Interviewer: A tryptophan on the target sits where two helices of a 79-residue minibinder meet the surface. The target is a Paracoccaceae fructose-2,6-bisphosphatase, or possibly one domain of it.

Target sequence: MALTLLRHTRPAGAEGLCYGRSDLVLTDTFESECAAILDRLAPSEVVITSPLQRCRLLAELIAAHWSVPLIVDDDWIEMNFGRWETVPWDHIPRTELDAWAADFYDYDGHGGETVRHLERRVTSALSKVPQDALIVTHAGVIKAALAHHGRPDAWQHRTGYGVALRLD

Starting binder: GISPRELYRRSLKLARDAEAIVEGEDDPLAQGIRRAVRKLRRAVKEAHEDGSSAASVREVEIKGDQVEAMLEFYEDWGR

Predicted complex (target, then binder):
């Protein structure tokens, strides 16, 4: 029944940028961040990961350290922000941000993924998770997982880099 | 309609509120909000220095609207 969601480490060059599916590279602090994460985590029996390197390389280190299976599953990838990808947040036009706010679940003006589609694929991914799993994923995906579990304010939830959240 | 002085007062309050909301937050949207707030504060300073010309007052409005939109997005997604 234990399910742990882990947000990836800080990616390089991401300061102030919108990104989701963009496969950003790791920082030179990656190894120290991984060591700190391993010191804090209780082991799970399997590690599941988003395919993006900021998740996958962390998950590979954890699975190797625990000597457990690693599963790469595309359904755990971050929301696709379309044309917003790699754009500084303060350069996204206010009219587009307002349109998102007015149609939160179904806005697709960036040409990427809607929040509703993200929620549906994460719900499907959760149905496949074996017991006692660690899932290495992204902030938006964690929000969707919390929403699936009926948590109030799920979409407003923030999880820091390298921070884990347990679901019972 | 509101006066430039009242606009500047409201804009500086917005800047302080936004800074407080994102204080200590390390995510890129919070970083973007800080940049937008710096632009708003700069616009207010420049408008005050140029005697509140119509163009400079409009810049304050535009920058304030950007901060408000980003905060609403942050409250819906990035908080």
């Amino acid at each position: 029944m234990a399910l742990t969601l882990l947000r990836h480490t800080r990616p390089a060059g991401a300061e102030g940028l919108c990104y989701g599916r963009s496969d950003l590279v790791l920082t030179d602090t990656f190894e120290s961040e991984c060591a700190a994460i391993l010191d804090r985590l209780a082991p799970s029996e399997v590690v599941i990961t988003s395919p993006l390197q900021r998740c996958r390389l962390l998950a590979e280190l954890i699975a190797a350290h625990w000597s457990v299976p690693l599963i790469v599953d595309d359904d755990w990838i971050e929301m696709n922000f379309g044309r917003w990808e790699t754009v500084p947040w303060d350069h996204i036009p206010r009219t587009e941000l307002d349109a998102w706010a007015a149609d939160f679940y179904d806005y697709d003006g960036h040409g990427g993924e809607t929040v509703r589609h993200l929620e549906r694929r994460v719900t499907s991914a959760l149905s496949k998770v074996p017991q006692d799993a660690l899932i290495v994923t992204h902030a938006g995906v964690i929000k969707a997982a919390l929403a699936h579990h009926g948590r109030p304010d799920a979409w407003q939830h923030r999880t820091g880099y390298g921070v884990a959240l347990r679901l019972d | 309609g509101i006066s430039p002085r009242e606009l500047y007062r409201r804009s500086l309050k917005l800047a302080r509120d936004a800074e407080a909301i994102v204080e200590g937050e390390d995510d890129p949207l919070a970083q973007g909000i800080r940049r937008a707030v710096r632009k708003l504060r700069r616009a207010v300073k420049e408008a005050h220095e140029d005697g509140s010309s119509a163009a400079s007052v409009r810049e304050v409005e535009i920058k304030g609207d950007q901060v408000e939109a980003m905060l609403e997005f942050y409250e819906d997604w990035g908080r």

How are the variants judged?

Designer: Each is compared with the parent, the best design so far. All structures and outcomes are computed rather than measured, so real binding may differ. Substitutions are always in the binder.

Interviewer: What comes of Ala36 to Tyr, Glu75 to Trp and Arg79 to Glu?

Designer: Predicted binding is far weaker. The original residues, in helix 2, helix 3 and the tail, only graze the target's Asp90, Gln156 and Arg158, respectively. The variant cannot be placed reliably, so contacts cannot explain the loss.

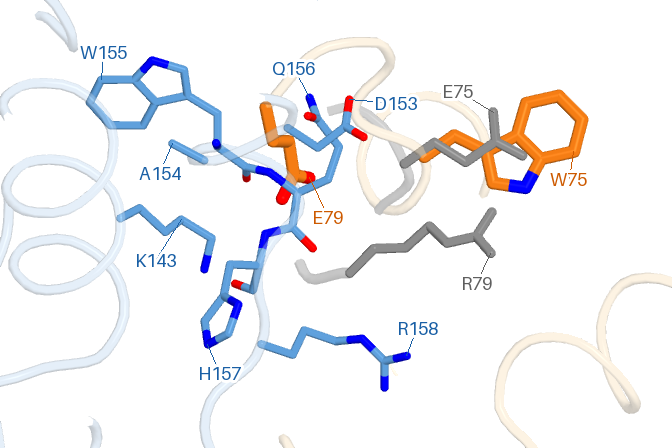
Arg79 to Glu and Glu75 to Trp, overlaid on the parent's pose near Gln156 and Arg158, with old side chains gray, new ones orange and target residues blue. In every panel, a dashed line is a polar contact in that particular model; the text goes by what most predictions agree on, which may be fewer bonds.

Interviewer: And Asp76 to Lys, in helix 3?

Designer: The modelled interaction gets much stronger, and this becomes the parent. Aspartate rests against the target's Phe104. Lysine keeps that contact, reaches Ala101 and adds a backbone hydrogen bond to Gln156. Its longer hydrocarbon stem probably suits this nonpolar patch better than a short carboxylate does.

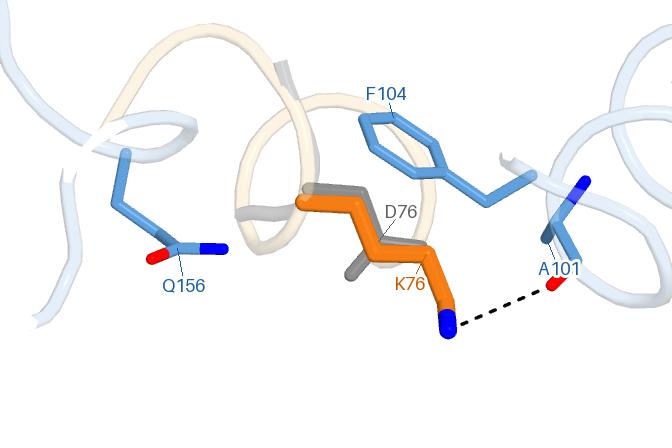
Asp76 to Lys beside target Ala101, Phe104 and Gln156.

Interviewer: What about Lys76 to Tyr?

Designer: Predicted binding is weaker, so lysine stays. Tyrosine still touches the target's Ala101 and Phe104 but loses the bond to Gln156. Perhaps the rigid ring shifts the backbone.

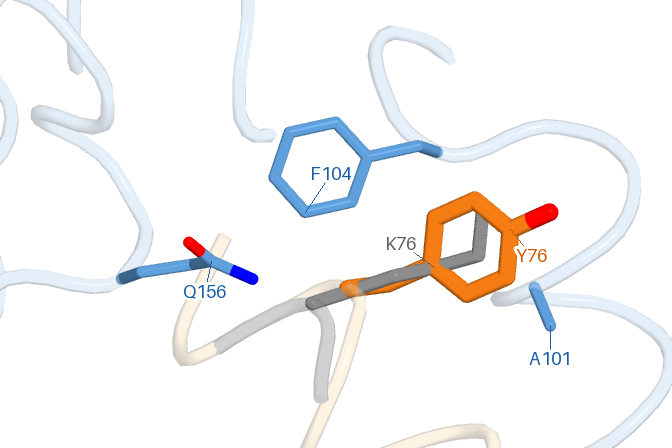
Lys76 to Tyr beside target Ala101, Phe104 and Gln156.

Interviewer: Ala36 to Arg in helix 2, with Met70 to Ile in helix 3?

Designer: The pair makes the modelled interaction far weaker. Where alanine hardly reaches, arginine hydrogen-bonds to the target backbone at Trp89, Asp90 and Ile92, but the binder's Gln66 loses its own bond to Ile92. Isoleucine keeps methionine's contact with target Trp89 and trades Asp90 for Leu97. Either substitution could be disturbing the fit.

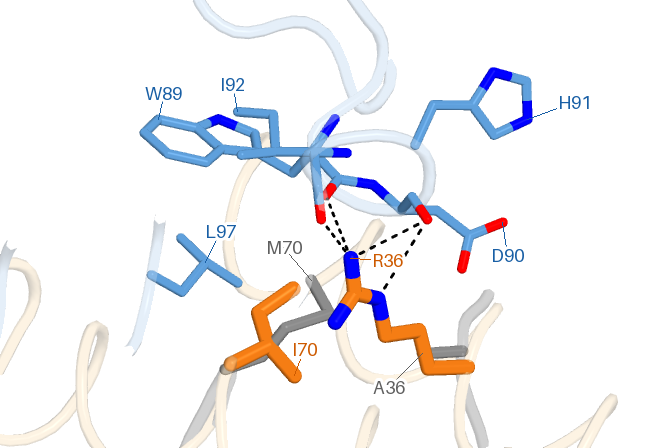
Ala36 to Arg and Met70 to Ile near target Trp89, Asp90, Ile92 and Leu97.

Interviewer: How does Trp77 to Val fare, at the end of helix 3?

Designer: Predicted binding is much weaker. Tryptophan fills a target pocket lined by Met79, Phe81, Trp100, Phe104, Gly140, Lys143 and Trp155, with a backbone hydrogen bond to Lys143. Valine touches only Phe104, presumably leaving this largely hydrophobic hollow unfilled.

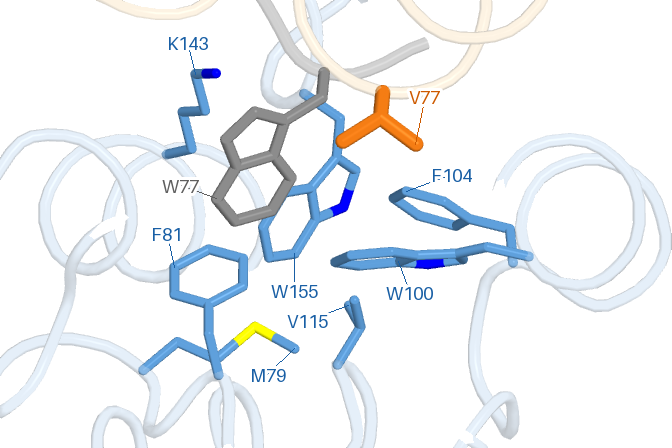
Trp77 to Val among target Phe81, Trp100, Phe104 and Trp155.

Interviewer: And Trp77 to Gln, with Asp65 to Gly in the same helix?

Designer: The modelled interaction again gets far weaker, with no dependable pose. Polar glutamine is probably a poor filler for that pocket, while glycine removes a side chain lying against target Arg94 and may loosen the helix. Their effects cannot be separated.

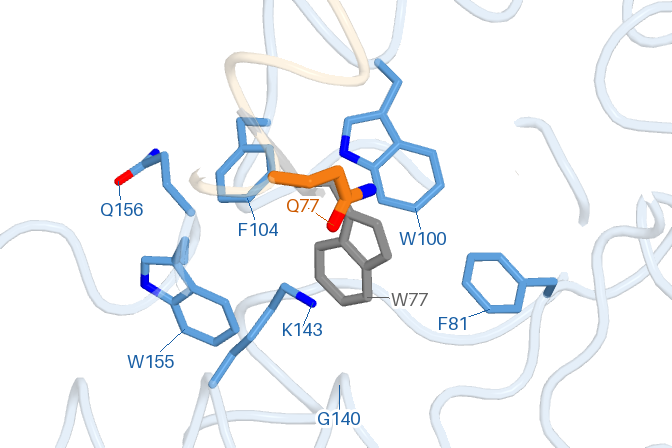
Trp77 to Gln, overlaid on the parent's pose near target Trp100, Phe104 and Trp155.

Interviewer: What of Gly1 to Met, Glu25 to Asn and Gly78 to Ser, all outside the helices?

Designer: Predicted binding is about the same, and the parent stays. Position 1 has no lasting target contact either way. Asn25 still lies against target Arg158, without glutamate's salt bridge, and Ser78 loses glycine's backbone bond to that arginine. A new salt bridge from binder Asp27 to target Arg7 may compensate.

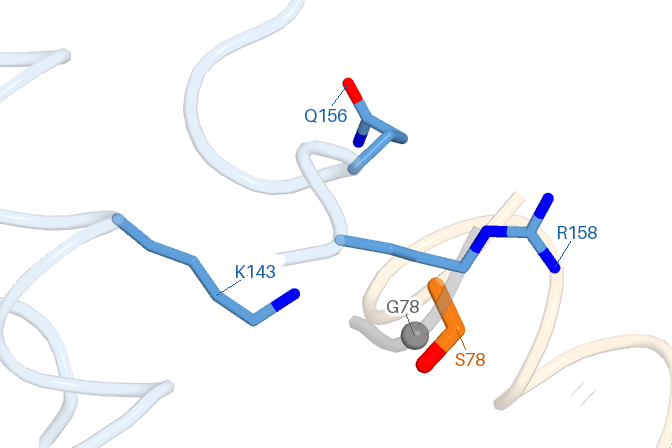
Gly78 to Ser near target Lys143, Gln156 and Arg158.

Interviewer: Asp26 to Asn in the loop, with Asp65 to Glu and Glu75 to Asp?

Designer: The modelled interaction hardly changes, so none is kept. Asn26 gives up a salt bridge to target Arg10, while Glu65 adds one to target Arg94, possibly an even trade. Position 75 only brushes target Gln156 with either acid.

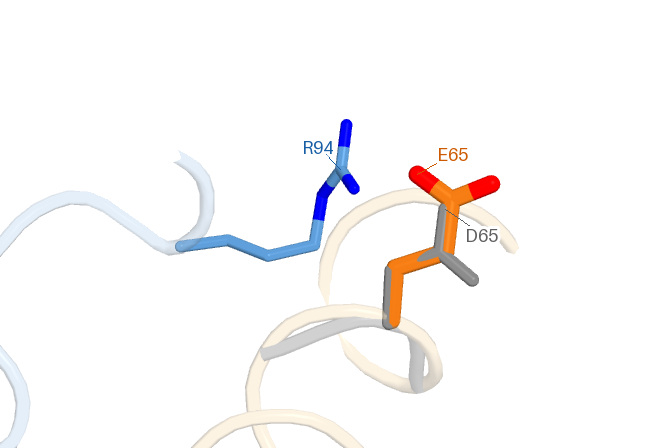
Asp65 to Glu beside target Arg94.

Interviewer: Suppose Asp65 to Glu comes with Asp27 to Glu and Glu72 to Lys?

Designer: Predicted binding is stronger, and all three carry forward. In the loop, Asp27 skims target Arg158, whereas Glu27 forms a salt bridge with target Arg7. Glu65 again pairs with Arg94. In helix 3, Lys72 loses contact with target Ala101 but removes a negative charge beside target Asp98. Better charge matching is a plausible reason, though no substitution is isolated.

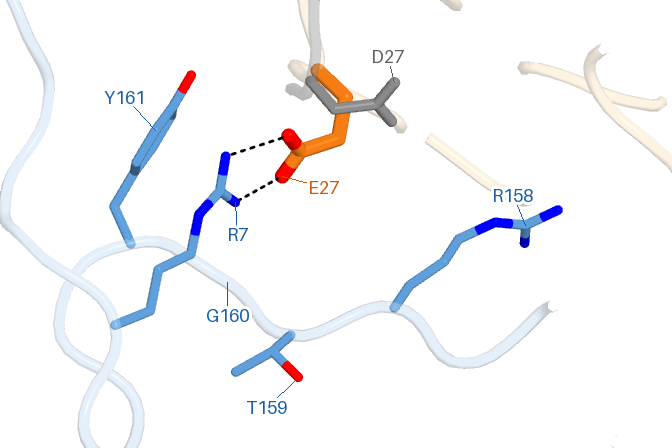
Asp27 to Glu near target Arg7, Arg158 and Tyr161.

Interviewer: What happens with Glu25 to Asn and, in helix 3, Phe73 to Val?

Designer: The modelled interaction gets stronger, making this the parent. Asn25 replaces a salt bridge to target Arg158 with a hydrogen bond and close contact. Valine keeps the target's Leu97 and Trp100 but no longer reaches Trp84 or Trp89, and binder Lys72 gains a salt bridge to Asp98. The smaller side chain may let the helix settle differently, but the gain belongs to the pair.

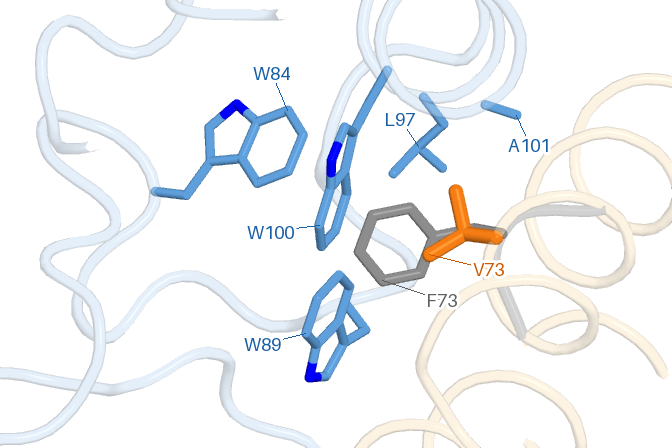
Phe73 to Val among target Trp84, Trp89, Leu97 and Trp100.

Interviewer: And Arg79 to Gln, at the binder's tail?

Designer: Predicted binding is similar, so arginine remains. Arginine leans on target Gln156, while glutamine meets Arg158 and the backbone of Thr159. The binder's Tyr74 and Gly78 also engage Arg158 as its Asn25 and Glu27 let go, which looks like an even exchange.

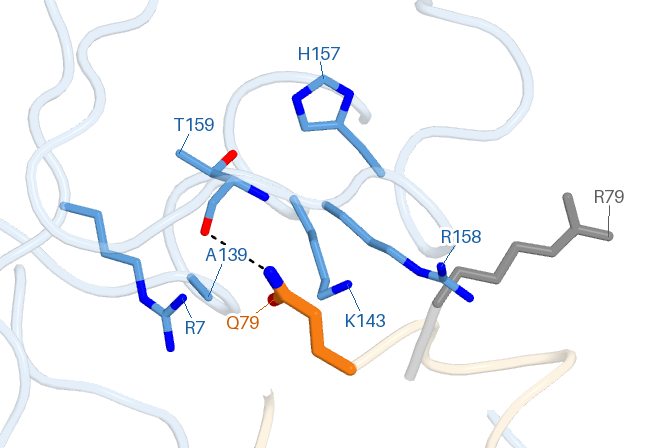
Arg79 to Gln near target Arg158 and Thr159, with the parent overlaid on the new pose.

Interviewer: What does returning Glu27 to Asp do?

Designer: It leaves the modelled interaction essentially unchanged, and glutamate stays. Both acids pair with target Arg7, though aspartate loses contact with Arg158. The extra length seems to matter little here.

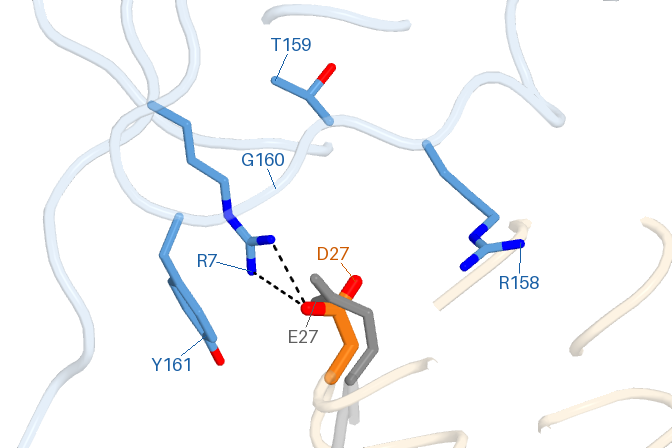
Glu27 to Asp near target Arg7 and Arg158.

Interviewer: Ala69 to Asn, in helix 3?

Designer: Predicted binding holds about level, so alanine is retained. It sits against the target's Arg94 and Leu97. Asparagine hydrogen-bonds to the Arg94 backbone and swaps Leu97 for Asp98. The new bond may only repay the cost of stripping water from an amide.

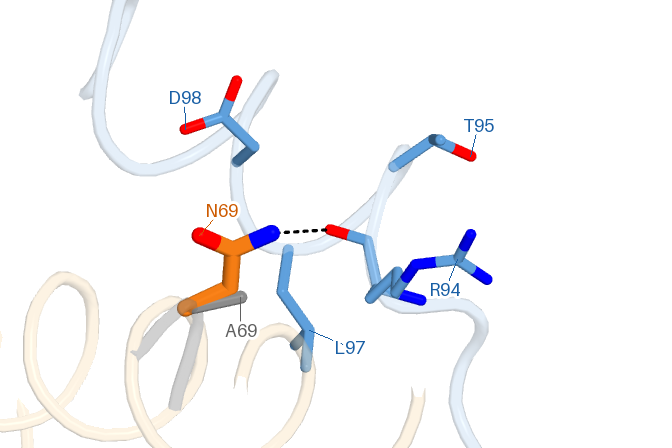
Ala69 to Asn beside target Arg94, Leu97 and Asp98.

Interviewer: How about Asp26 to Trp, Ala36 to His and Ala69 to Trp?

Designer: Predicted binding is far weaker, and the binder's placement becomes uncertain. Trp26 cannot keep the salt bridge to target Arg10, and rings replacing the alanines may crowd the target around Asp90, Arg94 and Leu97. Without a reliable pose, that is conjecture.

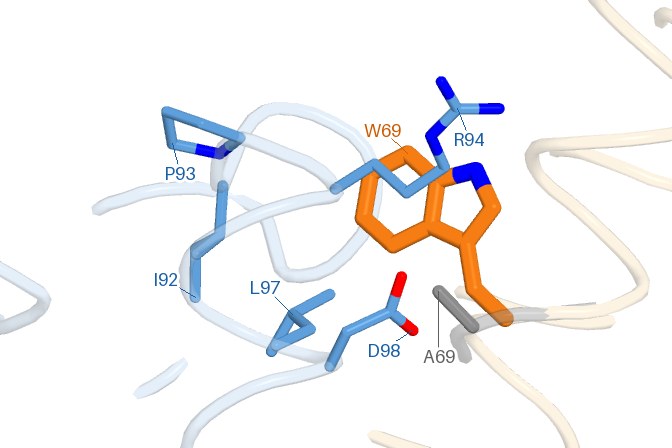
Ala69 to Trp near target Arg94, Leu97 and Asp98.

Interviewer: And Pro28 to Phe and Arg35 to Asp in helix 2, with Glu75 to Ser?

Designer: The modelled interaction gets weaker, and the parent stands. Phenylalanine extends proline's contact with target Gly16 and Tyr19 along that loop, and Ser75 gains a backbone bond to target Gln156. However, Asp35 puts a negative charge beside target Asp90, where arginine rested, and binder Gln31 loses its bond to the Gly16 backbone. Those costs may outweigh the gains.

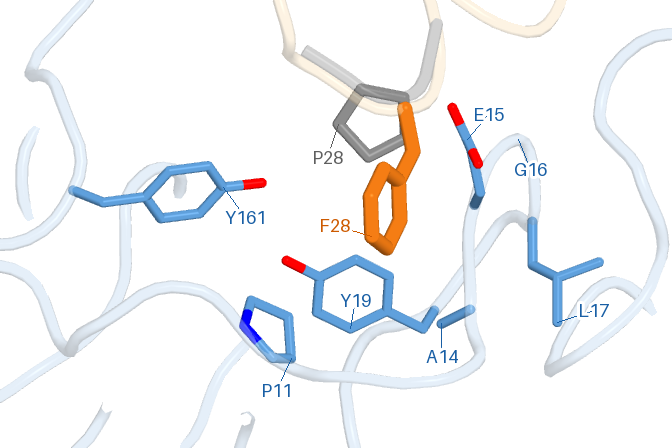
Pro28 to Phe near target Glu15, Gly16, Leu17 and Tyr19.

Interviewer: Which design is best overall?

Designer: The one combining Glu25 to Asn, Asp27 to Glu, Asp65 to Glu, Glu72 to Lys, Phe73 to Val and Asp76 to Lys. Its predicted binding is far stronger than the starting binder's, and its interface is modelled with confidence.

Its sequence: GISPRELYRRSLKLARDAEAIVEGNDEPLAQGIRRAVRKLRRAVKEAHEDGSSAASVREVEIKGEQVEAMLKVYEKWGR

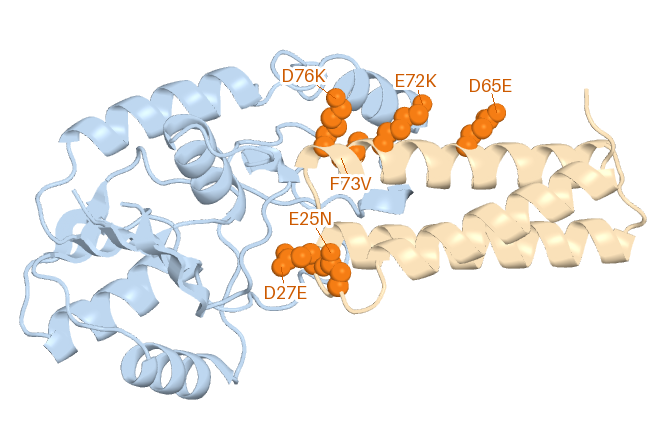
The final complex, with the target pale blue, the binder pale orange and side chains that differ from the start as orange spheres.

Interviewer: So what does this target want from a binder?

Designer: The predictions most clearly favor tryptophan at binder position 77, filling the aromatic pocket, and lysine at 76, lying against target Phe104. With less certainty, since the substitutions come in groups, they favor valine at 73 together with asparagine at 25, and complementary charges: acids at 26, 27 and 65 facing the target's Arg10, Arg7 and Arg94, and bases at 35 and 72 facing its Asp90 and Asp98.

Position 27 accepts either acid, 69 alanine or asparagine, and 79 arginine or glutamine. The predictions argue against shrinking Trp77, putting tyrosine at 76 and, tentatively, placing acids beside the target's aspartates. Every variant that enlarges Ala36 has far weaker predicted binding, though always alongside other substitutions, so keeping it small is the cautious choice.